The binder covered a surface of the target, a DUF488 domain-containing protein from a marine sediment metagenome, where a helix bearing exposed tryptophans ran beside strands and polar loops. The binder itself was a helical miniprotein of 70 residues. Every structure and every effect on binding described here was computed, not measured.

Target sequence: MILEGYFAKINDYTEDELKLCVASSYPFFVKKGRMTHFPSLAPSEELLRGYKAGEVTWEQYTDKFTDEMRRWMSKQSLKWLKQRDKVGDMIRLLCYERADDRKCHRFLLLDILNSMEDE

Starting binder sequence: SEEEKRRIAKQIVRERGAKILQALLKEAKEVIEKMRKEGKSEEEIEEVKKFYEAMIEAILNQTNSILKKL

Co-folded model of the target and the binder:
């Protein structure tokens, strides 16, 4: 099962999950060991900055982020997580934003992982 | 007994974790060896090492969390 969350709610998540930080940096206020940092699943600094500055629309961000996830490291991370999901592991993708409007790359990662073929 | 059930459960969890880690370490070694033969830079190889280290860390964190509950 693939789940999402954000750092402020980390104490609400079960401890049996593979908890992955998919932000570009690990938050200083979360003790090491509570999450594993997967920076290959974070957006590039340039893309995120362009989105937050209003220079890139959400639709453009979605396309560009999906393209970034085709890099070898990102693709291999996604393949490994898909295999963990297939064998019954619970995975939680965590980043900074609460994102009530779901405009965060962690939701794009959910869509990618849920649409991937079992290979 | 409950003590015996707990001991067996911990052994199963440790064995599961060890098996996954062994497979990851074997794969990492093979991938890195292939990269060296292809003439990849040390910077490229270091990124792949960090990638496998993250997977290993995720499994260790999961395994330790389960063991603490048992």
């Amino acid at each position: 099962m693939i789940l999402e969350g954000y750092f402020a709610k980390i104490n609400d998540y079960t401890e049996d999950e593979l908890k992955l930080c998919v932000a570009s940096s690990y938050p200083f206020f979360v003790k090491k060991g509570r999450m594993t940092h997967f920076p290959s699943l974070a957006p590039s600094e340039e893309l995120l900055r362009g989105y937050k500055a209003g220079e890139v629309t959400w639709e453009q961000y979605t396309d560009k982020f999906t393209d970034e996830m085709r890099r070898w490291m990102s693709k291999q991370s996604l393949k490994w997580l898909k295999q963990r999901d297939k064998v019954g592991d619970m995975i939680r993708l965590l980043c900074y934003e609460r994102a009530d409007d779901r405009k965060c790359h962690r939701f794009l990662l959910l869509d990618i992982l849920n649409s991937m073929e079992d290979e | 007994s409950e003590e015996e059930k707990r001991r067996i459960a911990k052994q199963i969890v440790r064995e599961r974790g060890a098996k996954i880690l062994q497979a990851l370490l074997k794969e990492a070694k093979e991938v890195i060896e292939k990269m060296r033969k292809e003439g990849k830079s040390e910077e490229e190889i270091e990124e792949v090492k960090k990638f496998y280290e993250a997977m290993i860390e995720a499994i260790l964190n999961q395994t330790n969390s389960i063991l603490k509950k048992l």

The binder's first helix reached the target's W72, W80, R84 and D89, while its second ran from W72 and M73, past F38 and T36, to E15 and D16. Below, changed positions always belong to the binder, and residues named by letter and number belong to the target unless marked otherwise. Each candidate was compared with the parent sequence, the best design up to that point.

The first candidate combined R to K at position 16, Q to I at 62 and K to Q at 69. The arginine had formed a salt bridge with D89, the glutamine hydrogen bonds with D89 and the D16 backbone, and the lysine a salt bridge with D16. Together the changes were predicted to weaken binding greatly. No reliable complex emerged, perhaps because this acidic patch lost polar partners.

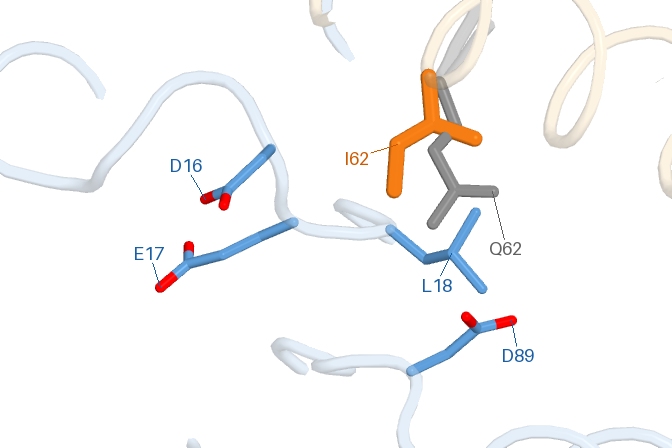
Q to I at position 62 near D16, L18 and D89, with the old side chain gray, the new one orange and target residues blue. In every panel, a dashed line is a polar contact in that particular model; the text counts only contacts that most of the models share.

L to H at position 24 replaced a first-helix leucine resting against W80. This was predicted to diminish binding. Histidine hydrogen-bonded to W80, but that apparently did not repay the loss of a nonpolar contact.

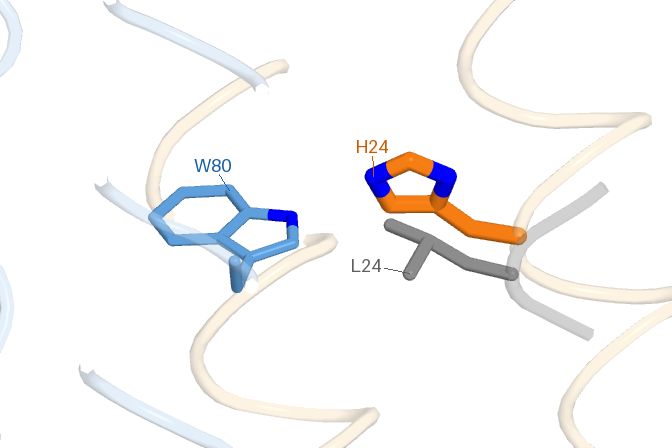
L to H at position 24, beside W80.

Next came M to Q at position 55, A to F at 58 and I to Q at 66, whose original residues lay against W80, against T36 and just within reach of D16, respectively. The candidate was predicted to bind far more weakly. It had no dependable pose; polarity beside W80 or crowding beside T36 could have been responsible.

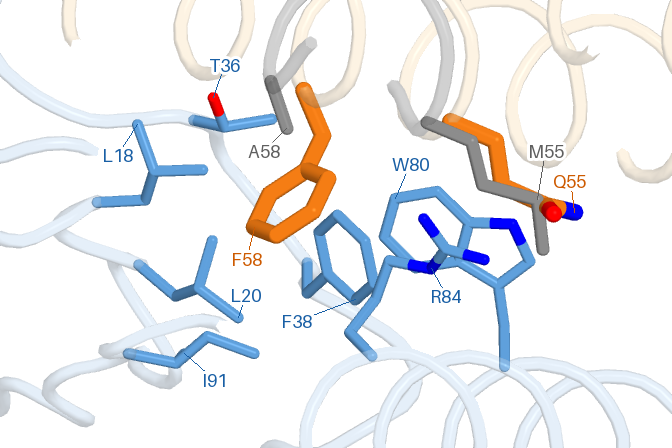
A to F at position 58 and M to Q at 55, with T36, F38 and W80.

I to V at position 59 shortened another side chain touching W80. The change was predicted to weaken binding. Valine still reached the ring, but the binder's Q62 and S65 lost hydrogen bonds to D16 and E15, suggesting a shift in how the helix sat.

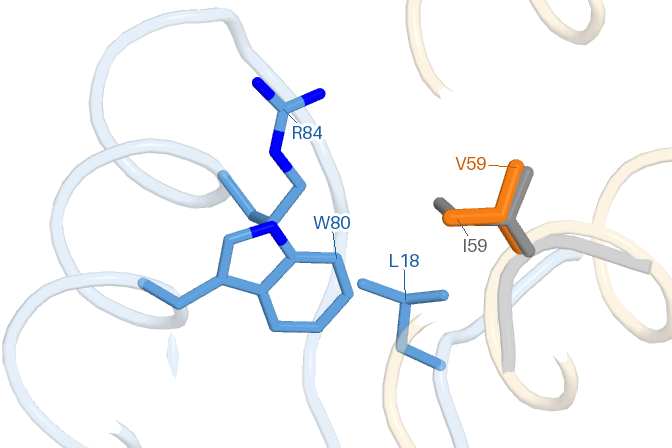
I to V at position 59, among L18, W80 and R84.

L to K at position 24 again replaced the leucine on W80. It was predicted to diminish binding sharply. Lysine only grazed the tryptophan, so the ring probably lost useful nonpolar cover.

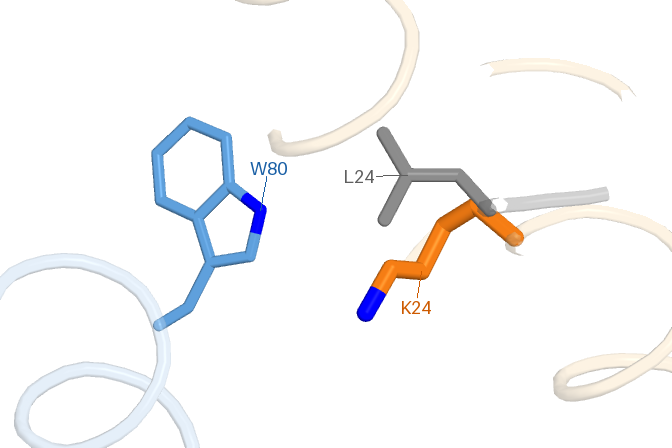
L to K at position 24, next to W80.

Another candidate joined V to A at position 48, K to R at 50 and A to H at 54. The valine had touched W72 and the alanine F38, while the lysine had no stable partner. The set was predicted to strengthen binding and became the parent sequence. The new alanine kept W72, arginine brushed M73, and histidine spanned F38 and P39. The broader coverage may have helped, though no change could be credited alone.

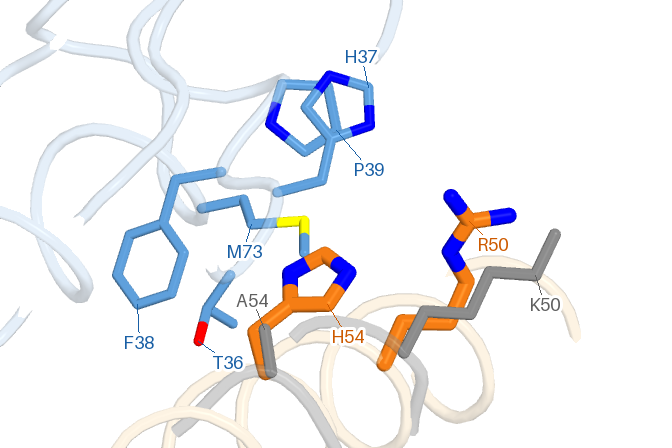
A to H at position 54 and K to R at 50, with F38, P39 and M73.

E to D at position 47 shortened an acidic side chain lying on W72 and M73. This candidate was predicted to bind more tightly and was carried forward. Aspartate touched the same residues, so the contacts left the gain unexplained.

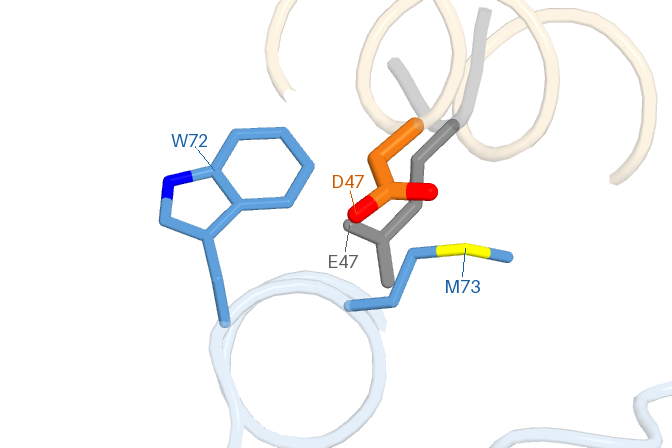
E to D at position 47, beside W72 and M73.

L to F at position 24, A to L at 58 and S to E at 65 were then combined. The leucine had covered W80, the alanine had nestled among T36, F38 and W80, and the serine had hydrogen-bonded to the E15 backbone. The combination was predicted to weaken binding severely. No credible pose was found; added bulk and a negative charge near E15 were both plausible causes.

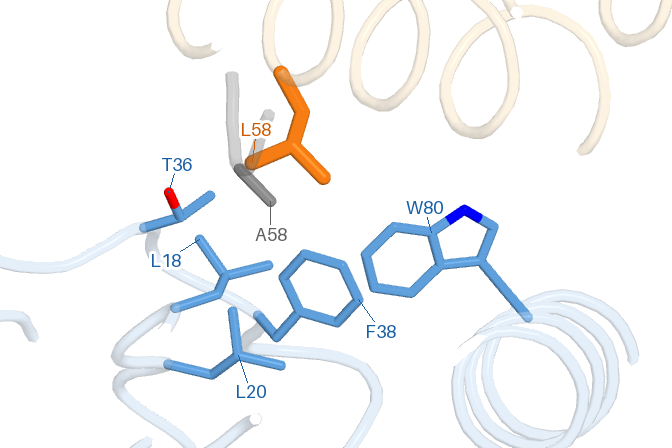
A to L at position 58, among T36, F38 and W80.

N to S at position 61 replaced an asparagine that touched G33 and hydrogen-bonded to T36 and the M35 backbone. This alone was predicted to diminish binding greatly. The complex could not be modelled with confidence, and serine was probably too short to bridge the loop as the amide had.

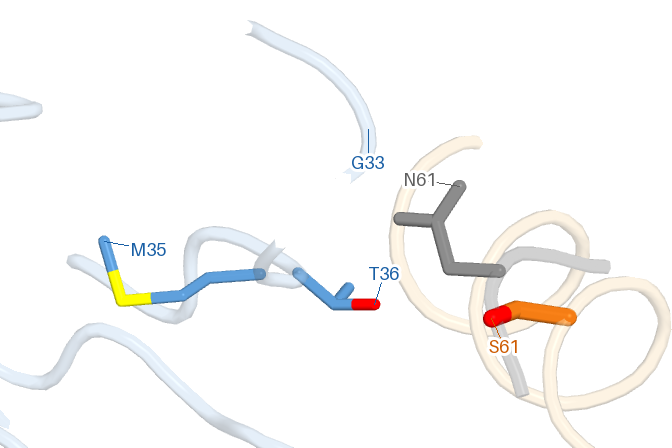
N to S at position 61, facing G33, M35 and T36.

A further candidate carried D to E at position 47, M to L at 55 and I to R at 66. The old residues had touched W72 and M73, F38 and W80, and E15 and D16, respectively. Binding was predicted to stay about the same, and the parent sequence was kept. Glutamate and leucine retained those partners. Arginine formed salt bridges with D16 and D89 while the binder's R16 lost its own to D89, so gains and losses may have cancelled.

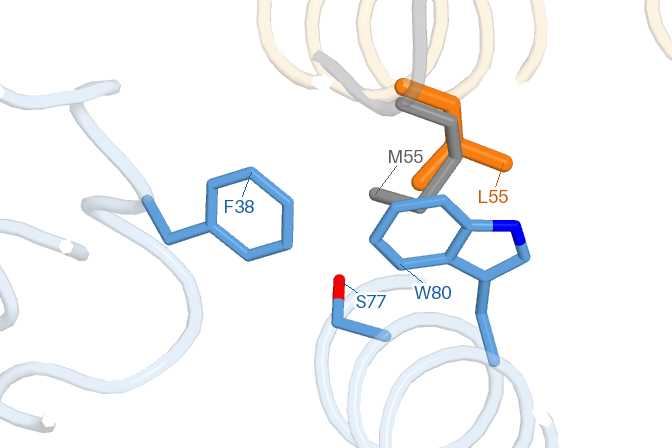
M to L at position 55, with F38, S77 and W80.

M to W at position 55 enlarged the residue lying against F38 and W80. The candidate was predicted to bind much more weakly. Tryptophan additionally reached S77 and L81, but the binder's D47 and F51 left W72 and its A58 left W80, as though the ring had wedged the helix away.

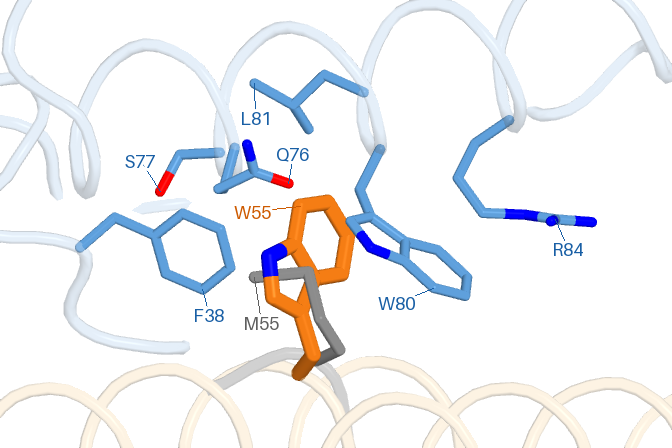
M to W at position 55, among F38, S77, W80 and L81.

F to Q at position 51 replaced a ring touching W72, Q76, S77 and W80. It was predicted to weaken binding drastically. No trustworthy pose remained, suggesting that this central site needed a nonpolar occupant.

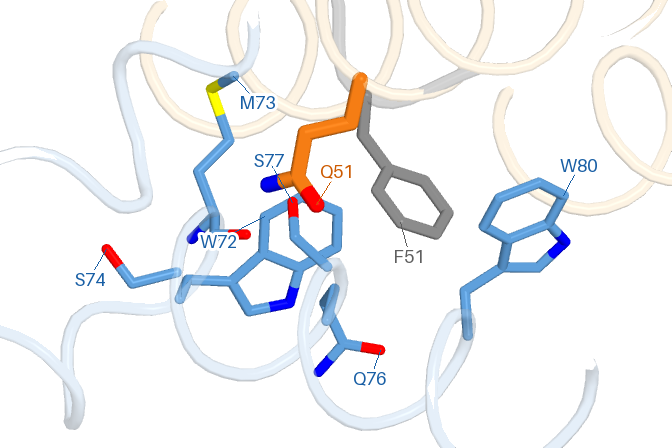
F to Q at position 51, laid onto the parent's pose near W72, Q76, S77 and W80.

Q to K at position 62 altered the glutamine that touched L18 and hydrogen-bonded to D89 and the D16 backbone. The change was predicted to diminish binding steeply. Lysine formed a salt bridge with D89, but the backbone bond vanished, as did that between the binder's S65 and E15. Hydrogen-bond geometry seemed to matter more than complementary charge.

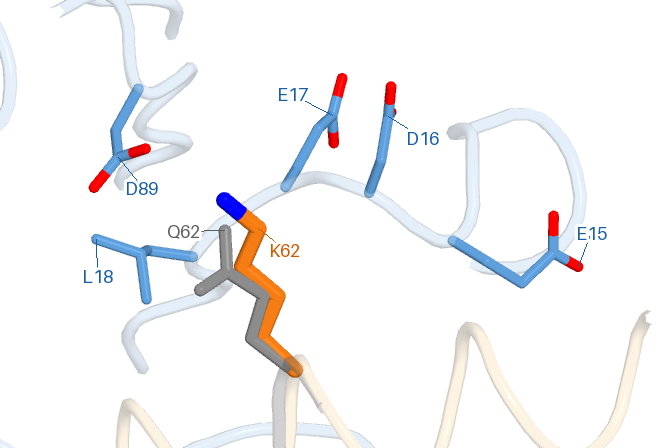
Q to K at position 62, with D16, E17, L18 and D89.

With L to S at position 24, the leucine on W80 gave way to a small polar residue. This candidate was predicted to bind far more weakly. Serine made no lasting contact with the target, presumably leaving the ring less covered.

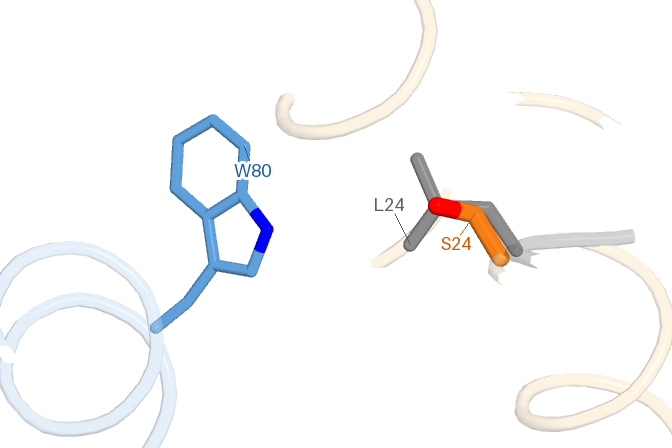
L to S at position 24, near W80.

A to L at position 48 enlarged a residue facing W72. It was predicted to weaken binding substantially. Leucine touched both W72 and M73, but the binder's D47 and F51 lost W72, which suggested that the bulk displaced its neighbours.

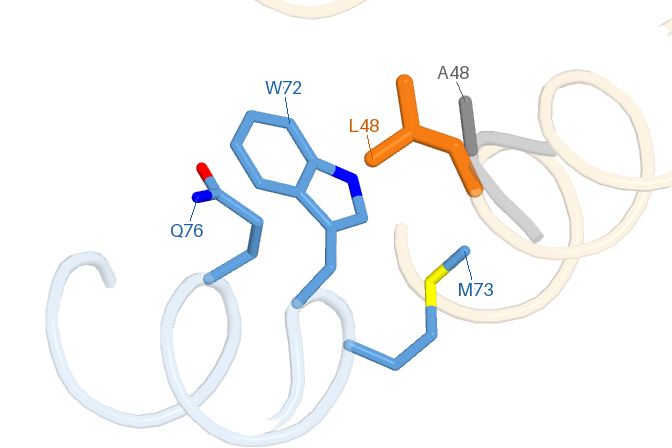
A to L at position 48, with W72, M73 and Q76.

R to I at position 16, F to M at 51 and I to L at 66 came together. The arginine had paired with D89, the phenylalanine had spanned W72 to W80, and the isoleucine had touched E15 and D16. They were predicted to diminish binding. The D89 salt bridge disappeared, methionine exchanged S77 and W80 for M73, and leucine kept only D16; any of these might have contributed.

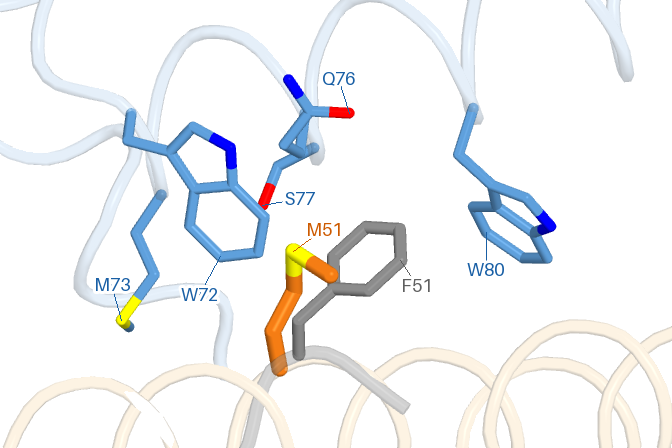
F to M at position 51, among W72, M73, Q76, S77 and W80.

M to I at position 55 replaced the methionine on F38 and W80. The candidate was predicted to bind more weakly. Isoleucine kept only W80, and its branch near the backbone may have fitted the space less well.

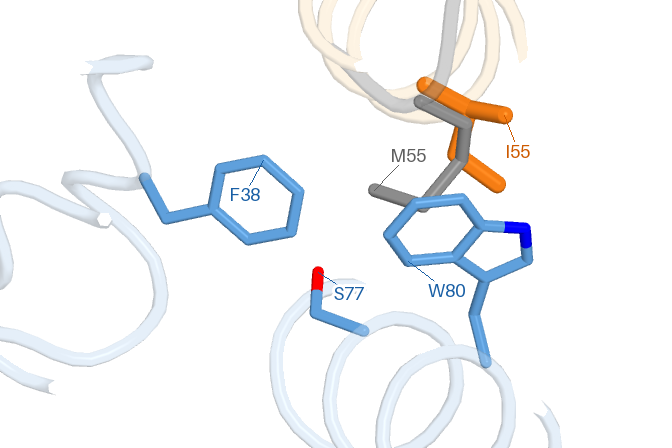
M to I at position 55, with F38, S77 and W80.

F to L at position 51 exchanged the ring on W72, Q76, S77 and W80 for an aliphatic group. This was predicted to boost binding, and the candidate became the parent sequence. Leucine gave up W80 but gained M73, and the binder's I20 reached R84. A compact nonpolar group may have seated better against the target helix.

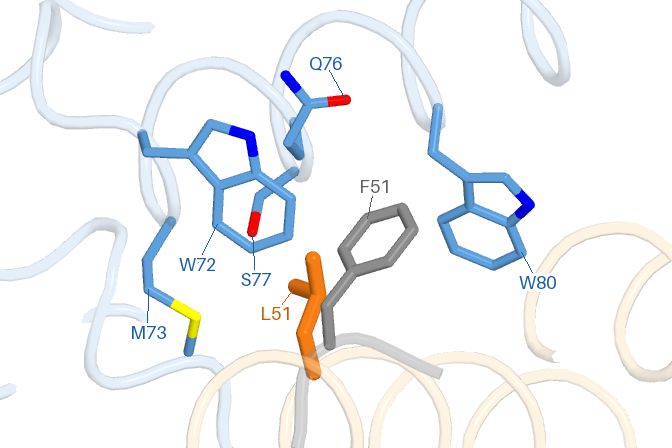
F to L at position 51, among W72, M73, Q76, S77 and W80.

I to V at position 20, L to V at 51 and K to R at 69 altered residues touching R84, the stretch from W72 to S77, and E15, respectively. They were predicted to leave binding essentially unchanged and were not kept. Position 20 retained R84, while 51 lost W72 and S77. A salt bridge from the arginine to E15, and hydrogen bonds from the binder's E27 and Y52 to Q76, may have compensated.

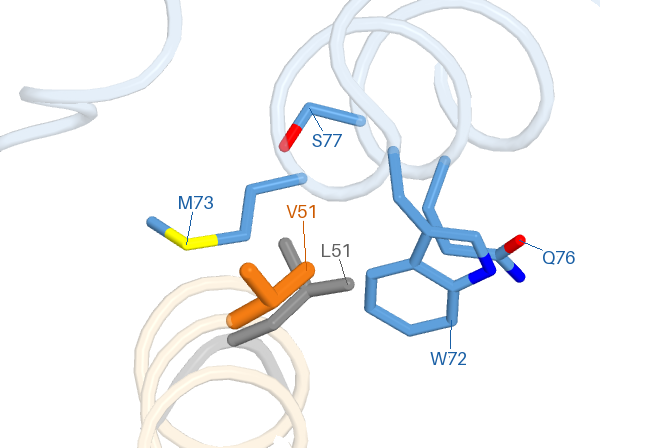
L to V at position 51, with W72, M73, Q76 and S77.

The best design therefore differed from the start by its D47, A48, R50, L51 and H54. It was predicted to bind far more tightly than the starting binder, with a confidently modelled interface.

Final binder sequence: SEEEKRRIAKQIVRERGAKILQALLKEAKEVIEKMRKEGKSEEEIEDAKRLYEHMIEAILNQTNSILKKL

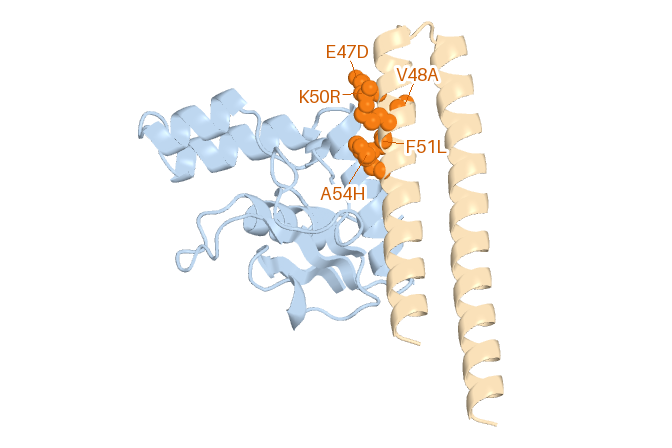
The final complex, with the target pale blue, the binder pale orange and side chains differing from the start as orange spheres.

For this target, the predictions favored closely fitted nonpolar side chains along the tryptophan-bearing helix: leucine at 24, methionine at 55 and isoleucine at 59 around W80, leucine at 51 by W72 and M73, and a small residue at 48. Aspartate was preferred at 47, while histidine at 54 and alanine at 58 were supported only by combined changes. The loops favored amides, with asparagine at 61 bonding to M35 and T36, and glutamine at 62 to D16 and D89. The predictions argued against polar residues at 24 or 51, large ones at 48 or 55, shortening 59 or 61, and trading the backbone hydrogen bond at 62 for a salt bridge.